Nanobody substitutions against a Flavobacterium circumlabens lipocalin-like protein

A phenylalanine set among glycines in a loop was the landmark of this site on the lipocalin-like domain-containing protein of Flavobacterium circumlabens. The binder was a 115-residue nanobody. All structures and binding outcomes described here came from computational prediction, and none was measured.

Target sequence: MDTSKENPLNGKWNWVSSTGGFIGSTLTPASEKKTMTIEISNSTIKKYENGNLLSENTFSIKNQNSIYGDNKKMIVIENMPSQSFEIKDNKLYLNDECHDCYQSEYIRIK

Starting nanobody: QVQLQESGGGLVQAGGSLRLSCAVSGITVSFNAMYWYRQAPGKQRELVAIIHYSGRPEYADSAKGRFTISRDNTKNTVYLQMDNLKPEDTAVYYCNAQMNGDDYWGQGTQVTVSS

Predicted structure:
């Protein structure tokens, strides 16, 4: 298959904000003084911080019950916590599967 | 199998310090949020501190400015440095990890602060 948008996760995504935490805060590139980017190509997810590659993993997509609701689509990486996700238009929402953790918003740049 | 084992508790006078450790196996502390909870007799277990997988710490109001959560990724160990301890900090302290909706708890370590 080509590099088109047949997998809706494929592409590059810039971090916009994360909301949650124990205190109930909103984190942004300005407040954290950093940028983050996710690059997804088929079954590979790369995470960058300030342009530097932090991690590169193989993932699969599974439907599972989430702490945020039943039957959510999940990014699953072996030996790592899963993240539920939702795509609306050009935005990707990633949710940590832990209490007092963060729900994050990304915007597509490619 | 996931195992969490706390240590470093004990009896200390008010104003003193203790450092708790949580040795972790079966999960990687740098991939997970890691938590310290405490439970005093007759009270509900309450969150004291969290270290997010990014390394960002957060604290309950009762702990801010006195407690510091940290981790050593090489030893897969989480710490709670407790300074300026008060009698109301007396409790069993528990290390906790949460992964994919499951909770993992240590057996706890007793901290007793005398006045």
């Amino acid at each position: 298959m080509d590099t088109s948008k047949e997998n809706p996760l494929n592409g590059k995504w810039n971090w916009v904000s994360s909301t949650g935490g124990f205190i109930g805060s909103t984190l942004t590139p300005a407040s954290e003084k950093k940028t983050m980017t996710i690059e997804i190509s088929n079954s590979t997810i790369k995470k960058y911080e300030n342009g530097n590659l932090l991690s590169e993993n193989t993932f699969s997509i599974k439907n599972q019950n989430s702490i945020y609701g039943d039957n959510k689509k999940m990014i699953v990486i072996e030996n790592m916590p899963s993240q539920s996700f939702e795509i609306k238009d050009n935005k990707l929402y990633l949710n940590d599967e832990c209490h007092d953790c963060y729900q994050s918003e990304y915007i597509r740049i490619k | 199998q996931v195992q969490l084992q706390e240590s470093g508790g004990g009896l200390v006078q008010a104003g003193g310090s203790l450092r708790l450790s949580c040795a972790v196996s079966g999960i990687t502390v740098s991939f997970n949020a890691m938590y310290w909870y405490r439970q005093a007799p007759g009270k509900q277990r309450e969150l004291v501190a969290i270290i997010h997988y990014s390394g960002r710490p957060e604290y309950a109001d009762s702990a801010k400015g006195r407690f510091t959560i940290s981790r050593d990724n090489t030893k897969n160990t989480v710490y709670l440095q407790m300074d300026n301890l008060k009698p109301e900090d007396t409790a069993v302290y528990y290390c906790n990890a949460q992964m994919n909706g499951d909770d993992y708890w240590g057996q706890g370590t007793q901290v007793t602060v005398s006045s």

Residues were numbered sequentially along each chain, without an antibody numbering scheme. In the starting model, the target's landmark F22 lay against nanobody framework residues L47 and A60 and against E58 of CDR2. CDR2 also reached the target's L27, helical E32 and strand residue Y102. CDR1 and CDR3 met the target loops carrying M80, P81 and H99. Each round was built on the running best, initially this design, and compared with it.

Round 1. F31->Y/R56->Y made the modelled interaction much weaker. In CDR1, Y31 lay against target M80 as the phenylalanine had. In CDR2, R56 had packed on target L27, formed a salt bridge with E32 and hydrogen-bonded to Y102. Tyrosine still packed on L27 and Y102 but made neither polar bond. The lost charge was a likely cause, although the substitutions were not separated.

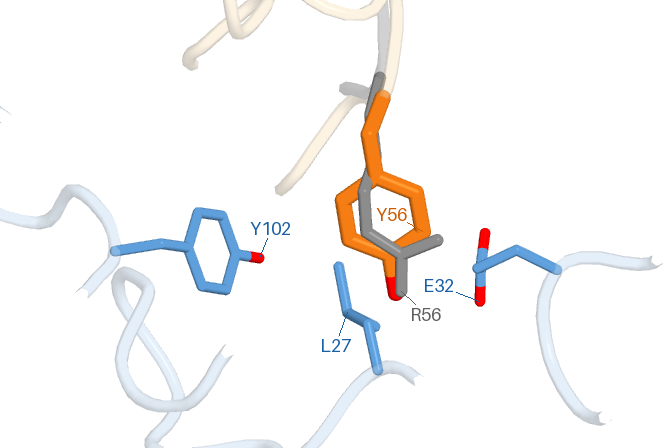
R56->Y near target L27, E32 and Y102, with the old side chain gray, the new one orange and target residues blue. Dashes in these pictures mark polar contacts in a single prediction; the description keeps to bonds found in a majority of the models.

Round 2. N32->L/R56->S was predicted to be deleterious. N32 in CDR1 had rested on target P81, whereas leucine found no steady partner. Serine at 56, presumably too short to reach target L27, E32 or Y102, was also left without one. Nanobody A33 newly packed on target C98, but either loss could have outweighed that gain.

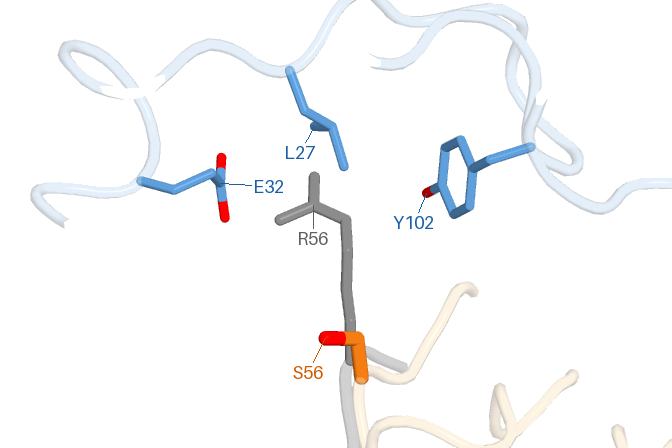
R56->S with target L27, E32 and Y102.

Round 3. With A33->V/G101->Y, the modelled interaction became far weaker. Both original residues had only grazed the target. V33 in CDR1 now packed on target C101, while Y101 in CDR3 lay against target N65, S66 and I67 and hydrogen-bonded to the S66 backbone. Nanobody N100 also gained a backbone hydrogen bond with target E97. These added contacts did not explain the result; CDR3 may have needed the flexibility of glycine.

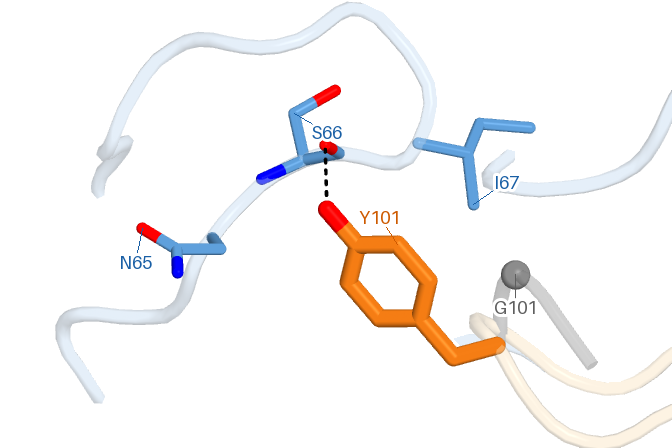
G101->Y with target N65, S66 and I67.

Round 4. Y35->W/Y53->H weakened the modelled interaction. Y35 in CDR1 had hydrogen-bonded to the backbone of target H99, and the bulkier tryptophan packed on target C98 and C101 instead. In CDR2, Y53 had packed on and hydrogen-bonded to target D96, which histidine hardly reached. Framework A60 also came away from target F22, leaving several possible causes.

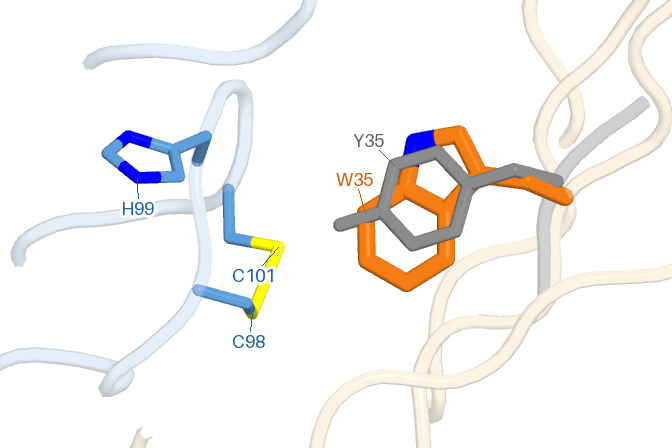
Y35->W with target C98, H99 and C101.

Round 5. H52->F/R56->I was predicted to be strongly deleterious. H52 in CDR2 had packed on target Y102, which R56 also bonded to, and both replacements were nonpolar. The variant could not be placed reliably on the target, so its contacts were unknown. Isoleucine could not have supplied the salt bridge to target E32, but the effect of F52 remained open.

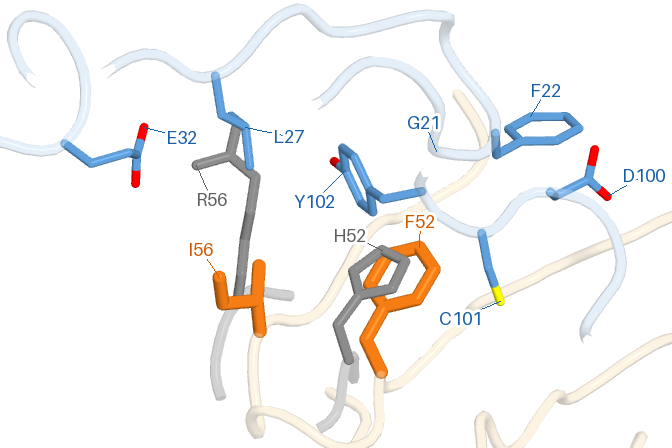
H52->F/R56->I with target residues including F22, L27, E32 and Y102.

Round 6. F31->P/Y53->F left the modelled interaction much weaker. P31 kept the contact with target M80 and added P81. F53 packed on target P81, D96 and C98 but had no hydroxyl to bond to D96. Nanobody A33 gained packing on target C98, while nanobody M99 lost target M80. Proline may have distorted CDR1, though the contacts did not single out a cause.

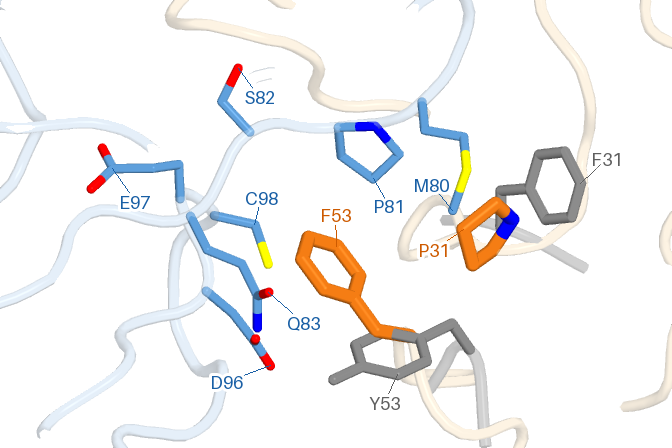
F31->P/Y53->F with target residues including M80, P81, D96 and C98.

Round 7. R56->N, made alone, was predicted to be deleterious. Asparagine only brushed target E32, and the salt bridge, the packing on target L27 and the hydrogen bond to target Y102 all disappeared. This isolated the value of the arginine. Polarity alone appeared insufficient at a position that seemed to need both reach and positive charge.

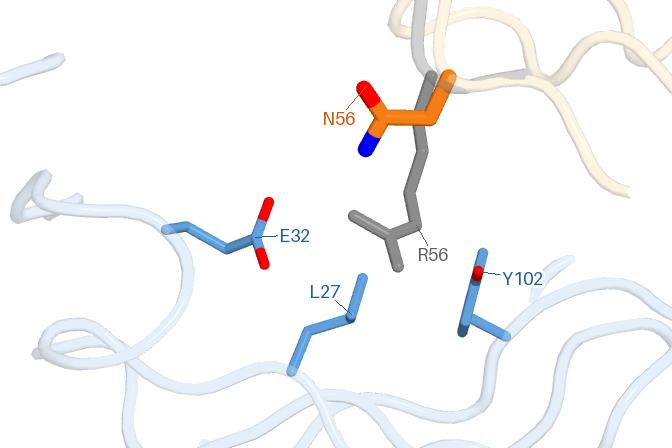
R56->N with target L27, E32 and Y102.

Round 8. The modelled interaction was weaker after Y35->F/Y59->N. Without a hydroxyl, F35 lost the hydrogen bond to the target H99 backbone and made only glancing contact with H99 and C101. Nanobody Q98 shifted its packing from target H99 to C98. Position 59 in CDR2 scarcely met target F22 before or after, making the change at 35 the likelier cause.

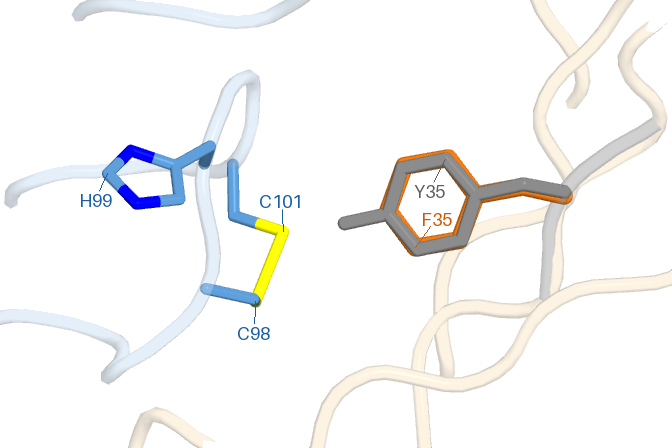
Y35->F with target C98, H99 and C101.

Round 9. For Y35->N/Y53->F, the predicted effect was strongly deleterious. The substitutions removed the tyrosines that had hydrogen-bonded to the target H99 backbone and to target D96. Asparagine was plausibly too short to stand in at 35, but no dependable binding arrangement emerged to show this or to apportion the loss.

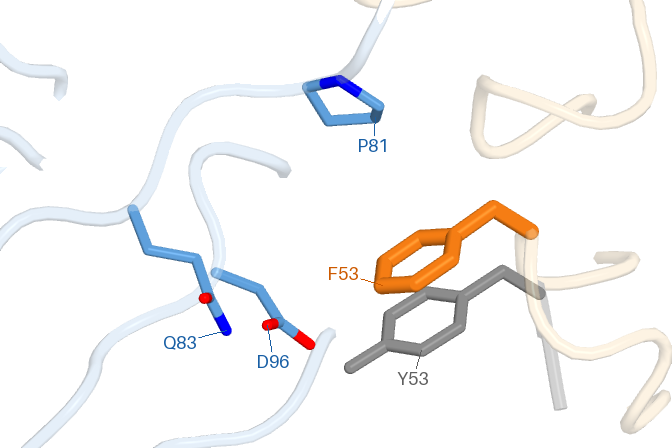
Y53->F with target P81, Q83 and D96.

Round 10. Y59->F was predicted to be neutral. Tyrosine had only skimmed target F22, and phenylalanine similarly skimmed F22 and I23. This hydroxyl appeared to contribute little to the interface. The substitution was not carried forward, and the starting design remained the running best.

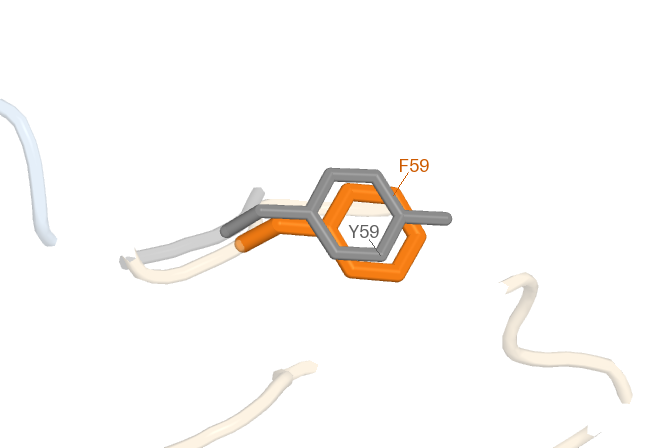
Y59->F, with no target residue near enough to be drawn.

Round 11. Y35->F/M99->S sharply weakened the modelled interaction. M99 in CDR3 had packed on target M80 and P81, a nonpolar patch that a small polar serine would be expected to cover poorly. F35 again lacked the hydroxyl that had bonded to target H99. The modelled position of the nanobody was too uncertain to reveal any replacement contacts.

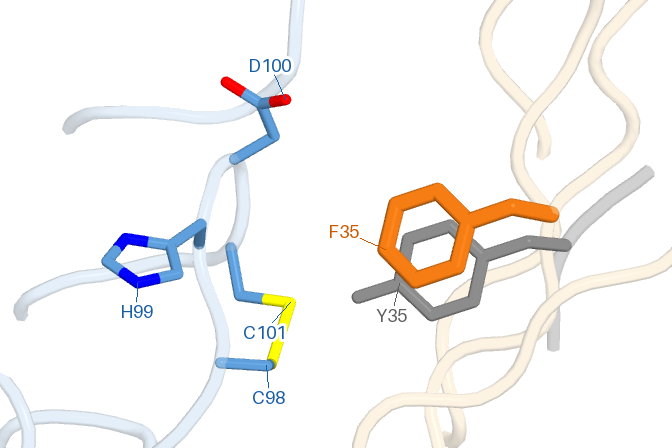
Y35->F with target C98, H99, D100 and C101.

Round 12. R56->Y/G101->F was predicted to be highly deleterious. It removed the charge paired with target E32 and put a ring in place of the CDR3 glycine that had sat lightly against target E97. No trustworthy complex resulted. Aromatic residues at these positions had accompanied losses in rounds 1 and 3, so either substitution could have contributed.

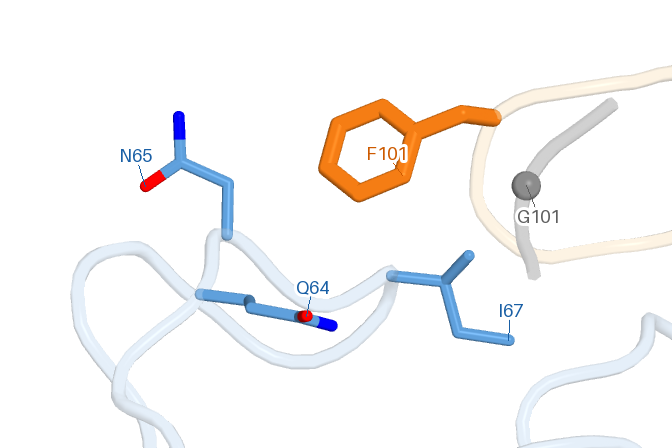
G101->F with target Q64, N65 and I67, the variant overlaid on the earlier design's pose.

Round 13. N32->I/R56->D made the modelled interaction far weaker. It replaced the asparagine that had rested on target P81 and reversed the charge facing target E32. Repulsion between aspartate and glutamate was a reasonable inference, but the variant had no well-defined placement, and the role of I32 was unresolved.

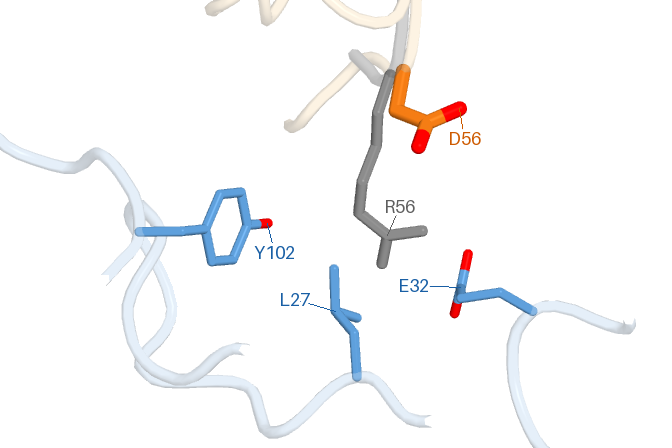
R56->D with target L27, E32 and Y102.

Round 14. H52->Y/M99->F made the modelled interaction stronger. Where histidine had packed on target Y102, tyrosine packed on both C101 and Y102 and hydrogen-bonded to the backbones of target F22 and D100. F99 kept target M80 but not P81. Nanobody E58 lost its packing on target G21, and nanobody N100 its bond to the target S82 backbone. The bridge that Y52 made between two target loops plausibly drove the gain, though it was not tested alone. Both substitutions entered the running best.

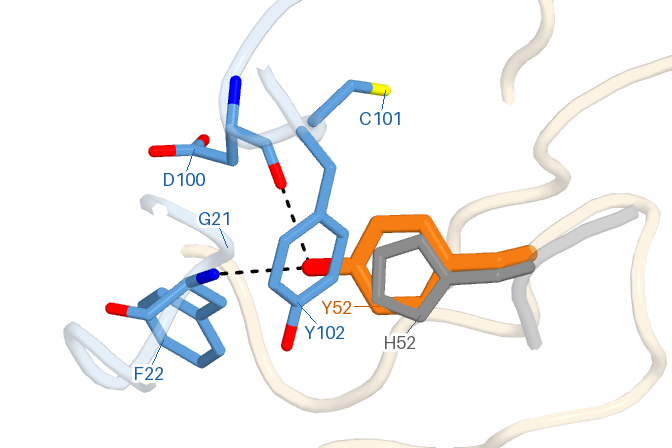
H52->Y with target G21, F22, D100, C101 and Y102.

Round 15. Q98->Y was predicted to be beneficial. This CDR3 glutamine had packed on target H99 and hydrogen-bonded to its backbone. Tyrosine gave up that bond but spread across target I67, E97, C98 and H99, and nanobody D103 gained a hydrogen bond to target H99. A broad ring apparently suited this loop better than an amide. Y98 was carried forward.

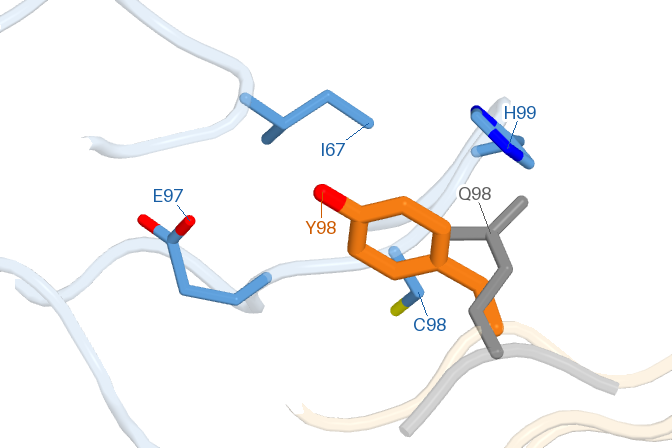
Q98->Y with target I67, E97, C98 and H99.

Round 16. With Y53->A/Y98->F, the modelled interaction grew stronger. Y53 had by then only a slight contact with target D96, and alanine had no lasting contact. F98 kept the packing on target E97, C98 and H99 but lost I67. The contacts did not explain the gain, though they suggested that neither the ring at 53 nor the hydroxyl at 98 was needed in this background. Both substitutions joined the running best.

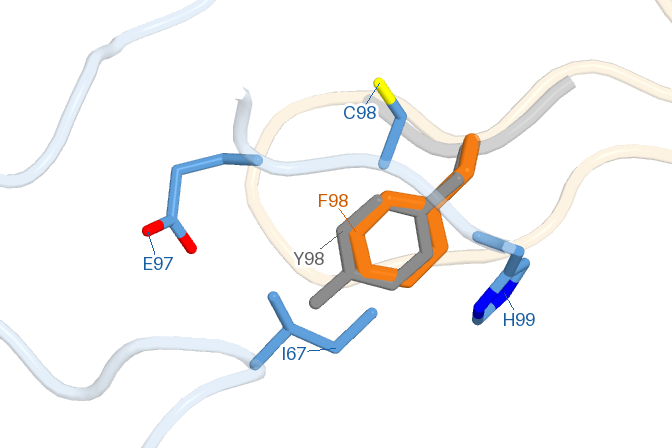
Y98->F with target I67, E97, C98 and H99.

Round 17. Y35->V/F99->S was predicted to be deleterious. In the running best, Y35 had both packed on target H99 and bonded to its backbone, while F99 had covered target N79, M80 and P81. Valine made no stable contact, serine merely grazed P81, and nanobody I50 lost its packing on target F22. Both replacements seemed too small, although their effects were not separated. Neither was kept.

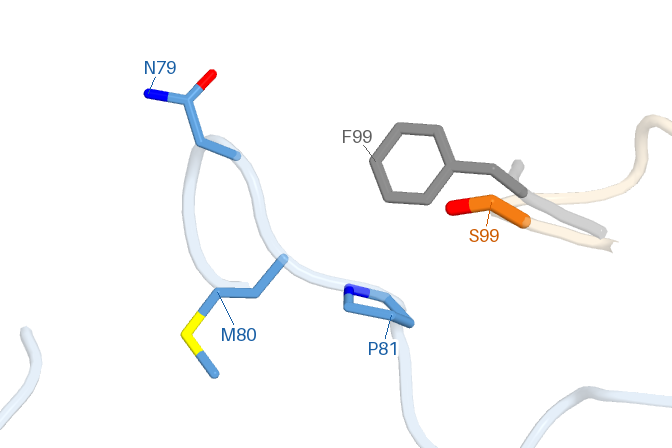
F99->S with target N79, M80 and P81.

The best design overall came from round 16 and differed from the start by H52->Y/Y53->A/Q98->F/M99->F. Its modelled interaction was far stronger than that of the starting nanobody, and its interface was predicted with confidence.

Final nanobody: QVQLQESGGGLVQAGGSLRLSCAVSGITVSFNAMYWYRQAPGKQRELVAIIYASGRPEYADSAKGRFTISRDNTKNTVYLQMDNLKPEDTAVYYCNAFFNGDDYWGQGTQVTVSS

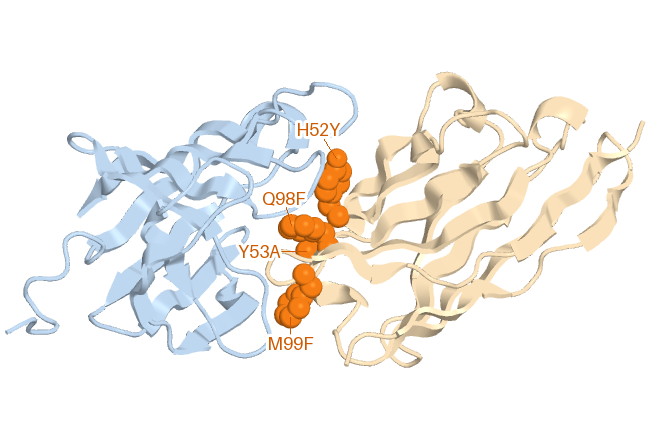
The whole final complex, with the target pale blue, the nanobody pale orange and the side chains that differ from the start as orange spheres.

The predictions favored a long, positively charged side chain at nanobody position 56, where arginine joined target L27, E32 and Y102. They also favored tyrosines whose hydroxyls could reach the target backbone: Y35 at target H99, and Y52 between target F22 and D100. The case for R56 rested partly on a single substitution, whereas positions 35 and 52 were only changed in pairs. Target F22 was covered by nanobody L47, I50 and A60, with nanobody E58 bonding to the backbone of that loop, though none of these positions was varied.

In CDR3, the predictions favored an aromatic ring at 98 against target E97, C98 and H99, and a large nonpolar residue at 99 over target N79, M80 and P81. Nanobody position 53 accepted alanine in the final background, and position 59 tolerated phenylalanine. The changes to avoid, on this computed evidence, were replacing R56 or Y35 and, more tentatively, putting serine at 99 or a ring in place of the nanobody's G101.